# Shaping a nanobody against MTH_191

The starting design was a 119-residue nanobody that had no reliable modelled position on its target, the putative glutamine amidotransferase MTH_191 of Methanothermobacter thermautotrophicus. All structures and binding effects here were computed rather than measured.

Target sequence: CGIAGVVYKDGKLHSVGADMTRMLHALQHRGPDSAGFAIYGGLGLEENDYLLNIEVKDKPGLLDMVKETVELVSPIGSDEVIPSVENHIIYRCRITLESFSQLKPLIMDIDSIDDVIVLNGSHSFEMIKDVGSVLEIADRYDTWSKKGTHAIGHTRFSTESIVDRYHAHPFQSYIIPDITVVHNGQITNYWKIREPLERKGHIFETNNDTECIVHYVADKLASGYSLEEALEQSVKDMDGPFSYIVGTPQGVGIAKDQLGLRPGVMAENDEVFAVASEEVSLREVMDTSEVEQISPGEVRVYEI

Starting nanobody: EVQLVESGGGLVQPGGSLRLSCAASGFTFSSYAMAWYRQAPGKGRELVAGISYGGSTDYADSVKGRFTISRDNAKNTLYLQMNSLRPEDTAVYYCAARIWTHSGYSDYWGQGTLVTVSS

In silico complex, binder last:
Amino acid sequence: CGIAGVVYKDGKLHSVGADMTRMLHALQHRGPDSAGFAIYGGLGLEENDYLLNIEVKDKPGLLDMVKETVELVSPIGSDEVIPSVENHIIYRCRITLESFSQLKPLIMDIDSIDDVIVLNGSHSFEMIKDVGSVLEIADRYDTWSKKGTHAIGHTRFSTESIVDRYHAHPFQSYIIPDITVVHNGQITNYWKIREPLERKGHIFETNNDTECIVHYVADKLASGYSLEEALEQSVKDMDGPFSYIVGTPQGVGIAKDQLGLRPGVMAENDEVFAVASEEVSLREVMDTSEVEQISPGEVRVYEI
Amino acid sequence: EVQLVESGGGLVQPGGSLRLSCAASGFTFSSYAMAWYRQAPGKGRELVAGISYGGSTDYADSVKGRFTISRDNAKNTLYLQMNSLRPEDTAVYYCAARIWTHSGYSDYWGQGTLVTVSS
């Protein structure tokens, strides 16, 4: 697995979709499995608008049921259908809610429809995740043209027998808006971390340890921690070999386990910060001879 | 728009009690930690008490055992019960939250409510 992140410090729109596509492609060493993107800052949505990202089996009448369900809560603004593999389409639509608190209940209503899975809903970032190679996904969703201020991404090059879109990174928590995580490695005590979060009302959709990370970080932020404090505490509480990148509306954060067993490099200049599993990925967005290894137990936060 | 509106301040004699309330709107109240701060004349603002979104509390040493912070998520209201008041508790009391909105992480404050402890 490979992870990557890029941040433009000036807070202006840049071709971060193209940047992340090149960074992830450089990390993908053989035949495709899946890739995922969270691209922040470029959606340009009005204050109460959200983008829903829905996997729908390609069969007659099902998309209409999805639209009818959405329309009970909100008129549908712009929308699109993206054909995908394995007899599915990806339906994306812009909606308007009275508050953020309406988002998760709507997602759960849509999820109750057989053969329909909501991949995410968001305001400040666009999530793209699918099965296939980085380049196939980039062409399918036109990641090359996506603009923003920062992005995080993940790629798998494993041959696991079953890969689906919902379990691909990034993962997202809905306790607070627009927090995403990509991860390389394993959280070996994730059940110890998960249990207290469930008692606080976090709803886990998977048994994936990366979902545990995003819920943990969201919990700390909701409890008044800064992002840096949340990440520092995570390094103390979580066991196992891991590196992760968290995306927020304001920037990115990275954390590496105390033993430093997973690869990670980063580079920075006055305009750009980049992090990746491998140096070849960083060089897609930054022309530099000064690349740092991420130190054991290191936490870094870059906010615009 | 996030709003925090305090009430319940006033003049009270030493040893007396007051209960402060903070009505919150414009965000999902139950998802965030809340706090009371105070600012005495000529002094900086200091944390009095905090309460996590899950109900865990923390207190400044100067008020432990005398003040109780609580929240009612159904009413979107934060409370501070202040007992055994002392003249040094005289201050403007502020309701505060650190809230993660669409545009990121921001601190929000109420306008404050004055508590005066004197004979």

Numbering runs sequentially along each chain and follows no antibody scheme. Each mutant was made from the parent sequence, meaning the best nanobody so far.

## 1. W to M at position 100

Predicted binding was unchanged by this CDR3 substitution. Trading a bulky aromatic side chain for a flexible one left the nanobody just as unsettled, so tryptophan stayed.

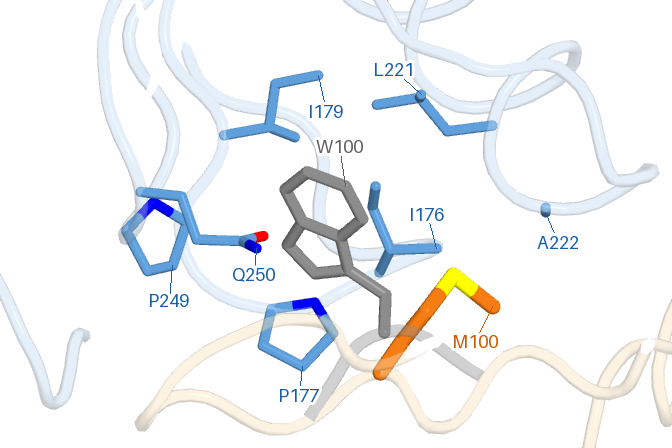
W (gray) to M (orange) at position 100, with target residues including I176, P177 and L221 in blue. These views use one predicted model apiece and draw its polar contacts as dashes; a bond that most other predictions lack is treated as absent in the text.

## 2. D to E at position 58, A to V at 96

This pair left predicted affinity equally poor. Lengthening the CDR2 acid and enlarging a CDR3 side chain produced no dependable placement, and neither substitution was kept.

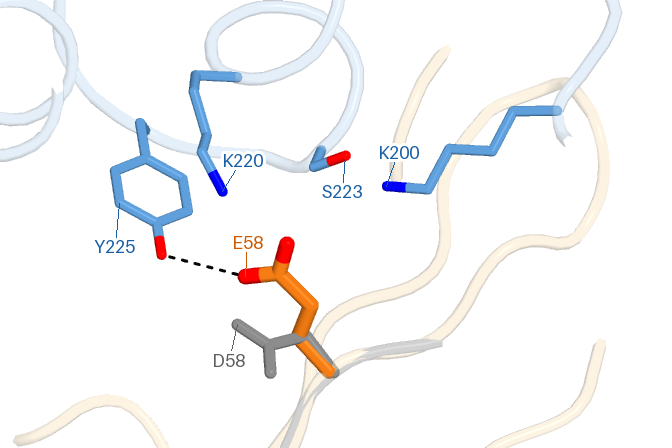
D to E at position 58 near target K200, K220 and Y225, with the old binder overlaid on the new pose.

## 3. Y to S at position 53, A to T at 96, S to T at 106

Predicted binding was again unchanged. With three small hydroxyl side chains at these CDR2 and CDR3 sites, there was still no trustworthy interface to interpret.

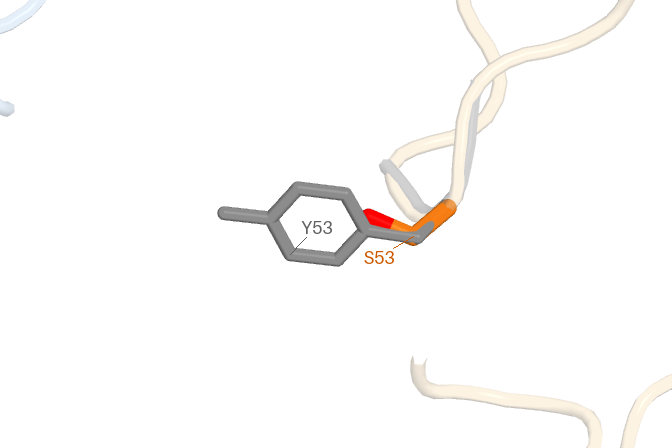
Y to S at position 53, with the old binder overlaid on the new pose and no target residue close enough to draw.

## 4. A to I at position 33

This CDR1 substitution was predicted to strengthen binding greatly. The nanobody now adopted a defined position, with I33 resting against target A222 and S223. The larger, branched side chain probably supplied nonpolar contact beyond alanine's reach. This mutant became the parent sequence.

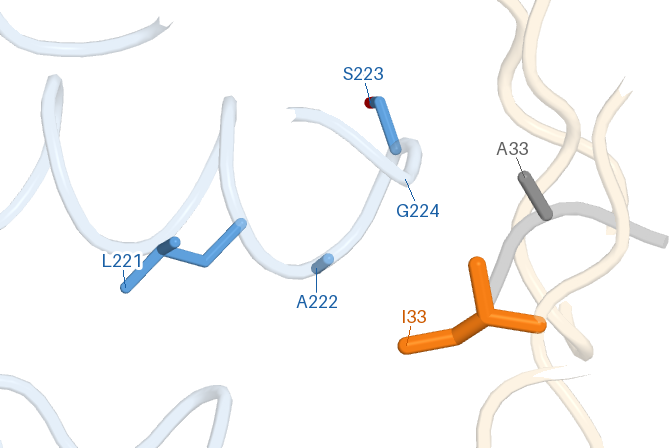
A to I at position 33, beside target L221 through G224.

## 5. I to A at position 33, D to N at 58

Predicted affinity was far lower, and the defined placement vanished. Binder D58 had formed a salt bridge with target K220 and a hydrogen bond to Y225, despite the target's like-charged D219 nearby. Neutral asparagine cannot form that bridge, but the loss of I33 could also have explained the result.

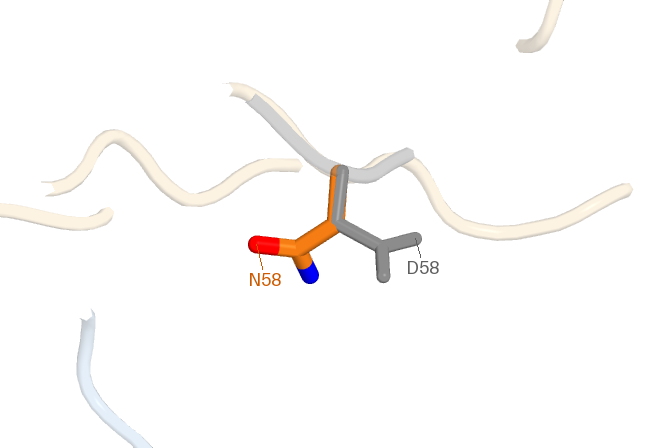
D to N at position 58, with the old binder overlaid on the new pose and no target residue within drawing range.

## 6. I to A at position 33, Y to S at 53

Together these were expected to reduce affinity sharply, and the mutant lacked a reliable pose. Binder Y53 had made no lasting contact, so removing I33 from target A222 and S223 was the likelier cause.

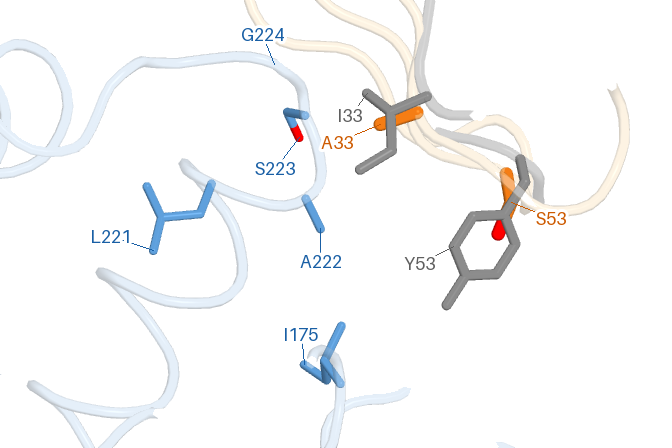
I to A at position 33 and Y to S at 53, with target I175 and L221 through G224.

## 7. I to A at position 33, Y to S at 53, A to T at 96

Predicted binding was reduced. Of the replaced residues, only I33 had steadily touched the target, and adding T96 to the previous pair did not restore a settled interface. The parent sequence remained mutant 4.

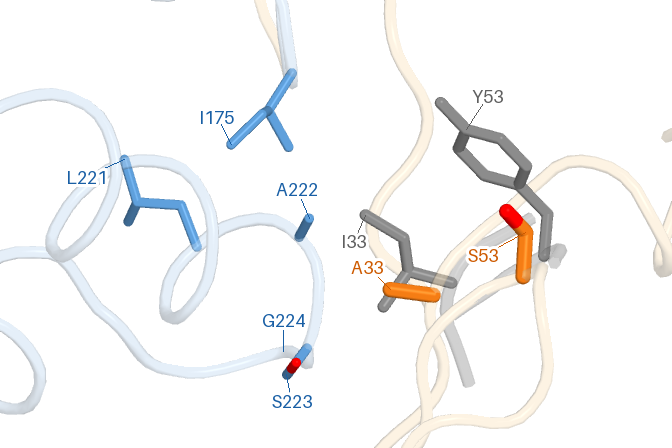
I to A at position 33 and Y to S at 53, near target I175, A222 and S223.

## 8. I to T at position 33, R to K at 98, W to L at 100, G to I at 104

This combination was predicted to weaken binding greatly. Binder R98 had hydrogen-bonded to the target backbone at L221 and Y225, W100 had nestled against target I176, P177, I179 and L221, and G104 had grazed target P249 and Q250. Lysine offers fewer hydrogen bonds than arginine, and leucine less surface than tryptophan. With I33 also replaced and no credible pose, however, no single substitution could be blamed.

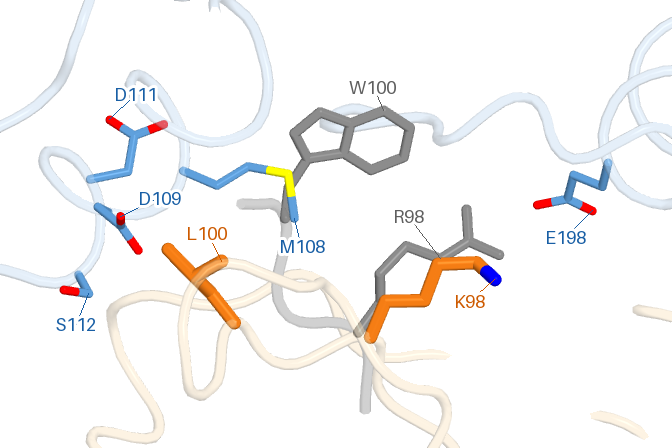
W to L at position 100 and R to K at 98 near target M108, D109 and E198, with the old binder overlaid on the new pose.

## 9. I to A at position 33, Y to S at 53, S to N at 56, A to V at 96, D to Q at 107

Predicted binding was improved, making this the parent sequence. Binder N56 lay against target K200, which serine had only brushed. A33 and S53 touched the target lightly, while V96 and Q107 made no steady contact.

Elsewhere, binder I51 gained a backbone-to-backbone hydrogen bond with target S223, and R98 moved a hydrogen bond from target L221 to G224 while adding contact with S226. Binder Y37 and L47 lost their contacts with G224. Since the first two substitutions had given no stable pose in mutant 6, something among the other three apparently made A33 workable.

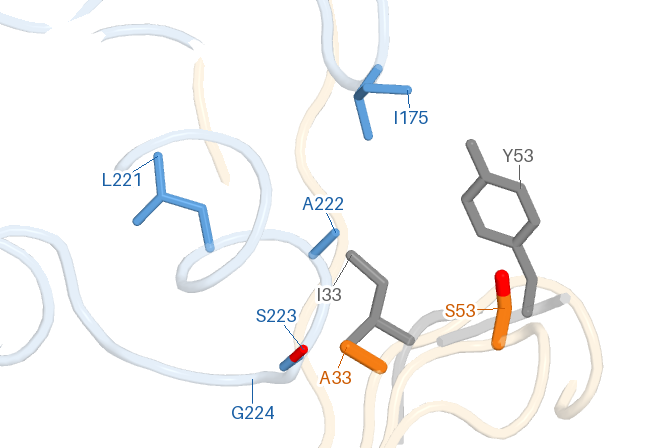
I to A at position 33 and Y to S at 53, alongside target I175 and L221 through G224.

## 10. S to T at position 52

Predicted affinity was lower, so serine stayed. Binder T52 pressed against target A222 and S223, which S52 had merely skimmed, but D58 lost its hydrogen bond to target Y225 and R98 its salt bridge with target E229. The extra methyl group may have nudged these polar partners apart.

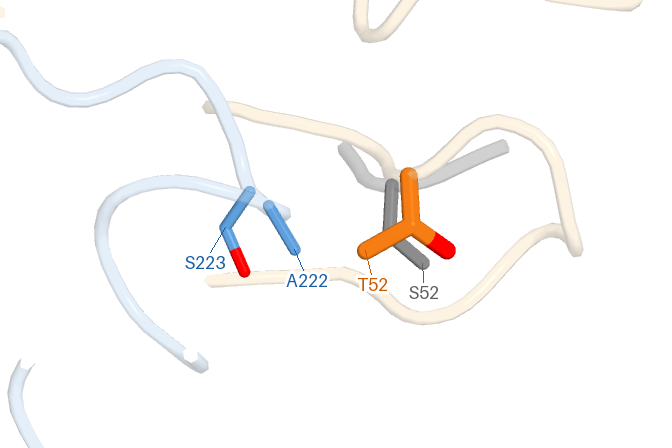
S to T at position 52, beside target A222 and S223.

## 11. A to I at position 33, S to T at 53

This pair was expected to enhance affinity and was carried forward. I33 replaced alanine's faint contacts with firmer packing against target A222, while T53 had no steady partner. That packing may have outweighed three lost contacts: binder I51, R98 and W100 with target S223, E229 and T248, respectively. Neither substitution was tested alone in this background.

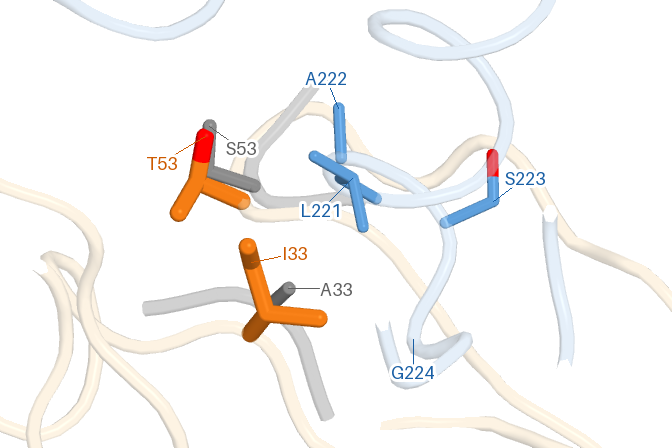
A to I at position 33 and S to T at 53, with target L221 through G224.

## 12. I to A at position 33, T to S at 53, S to T at 106

These substitutions were predicted to weaken binding. The three contacts just lost returned, but A33 and S53 only brushed the target, and position 106 remained unengaged. Regaining contacts evidently did not guarantee a better design.

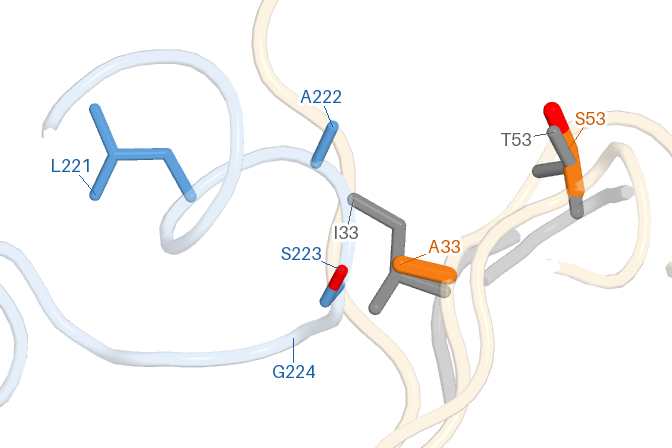
I to A at position 33 and T to S at 53, with target L221 through G224.

## 13. I to A at position 33, T to S at 53, Q to K at 107

Predicted binding was greatly reduced, and no dependable placement remained. This sequence differed from mutant 9 only by K107, implicating lysine in the lost pose. Q107 had no steady target partner, so the contacts did not explain why.

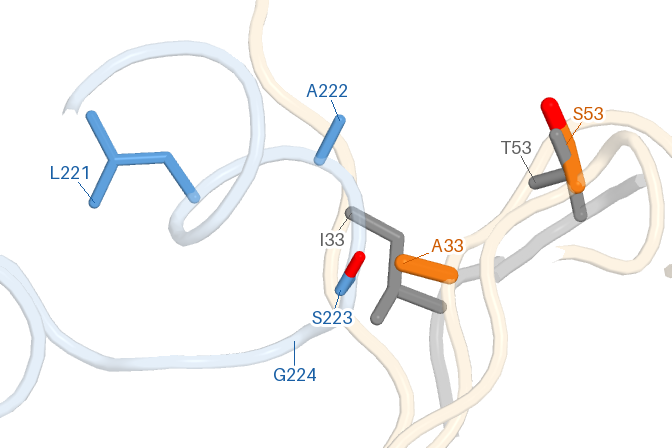
I to A at position 33 and T to S at 53, near target A222, S223 and G224.

## 14. I to A at position 33, A to S at 35, G to S at 54

Predicted affinity was about the same, and the parent sequence was retained. A33 made only glancing contacts, position 35 still grazed target G224, and position 54 stayed unengaged. The restored backbone bond between binder I51 and target S223 might have offset the lost packing, although it had not sufficed in mutant 12.

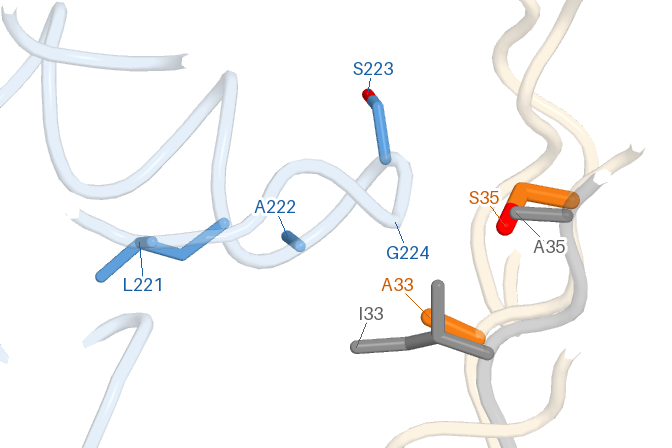
I to A at position 33 and A to S at 35, with target L221 through G224.

## The final design and what the target favored

Mutant 11 was best overall, with far higher predicted affinity than the start and a moderately confident interface. It carried A to I at position 33, Y to T at 53, S to N at 56, A to V at 96 and D to Q at 107.

Final nanobody: EVQLVESGGGLVQPGGSLRLSCAASGFTFSSYIMAWYRQAPGKGRELVAGISTGGNTDYADSVKGRFTISRDNAKNTLYLQMNSLRPEDTAVYYCVARIWTHSGYSQYWGQGTLVTVSS

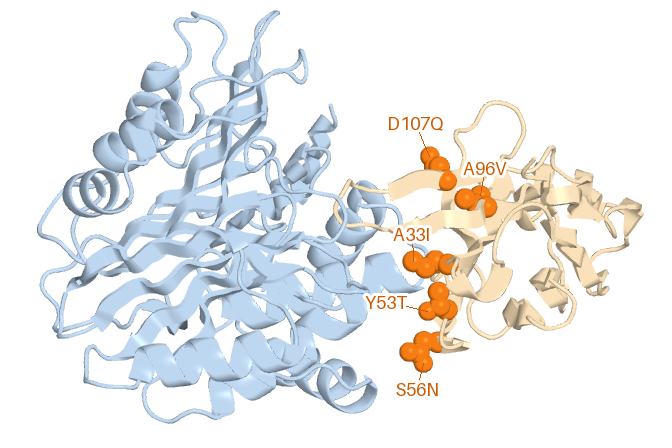
The final complex, with the target pale blue, the binder pale orange and side chains differing from the start as orange spheres.

The predictions favored hydrophobic packing by binder I33 on target A222, W100 on I176 and L221, and L47 on Y225. Polar contacts accompanied it: acidic D58 paired with target K220 and Y225, R98 bonded to the target's G224 backbone, and Y37 bonded to target E229. Binder H102 engaged target E47, Y50, H123 and S124, and Y105 met target Q250. Among these binder positions, only 33 had its benefit isolated, and alanine was tolerated there in some backgrounds.

The predictions also favored keeping N56, V96 and Q107 as a group, retaining a small serine at 52 over threonine, and avoiding lysine at 107.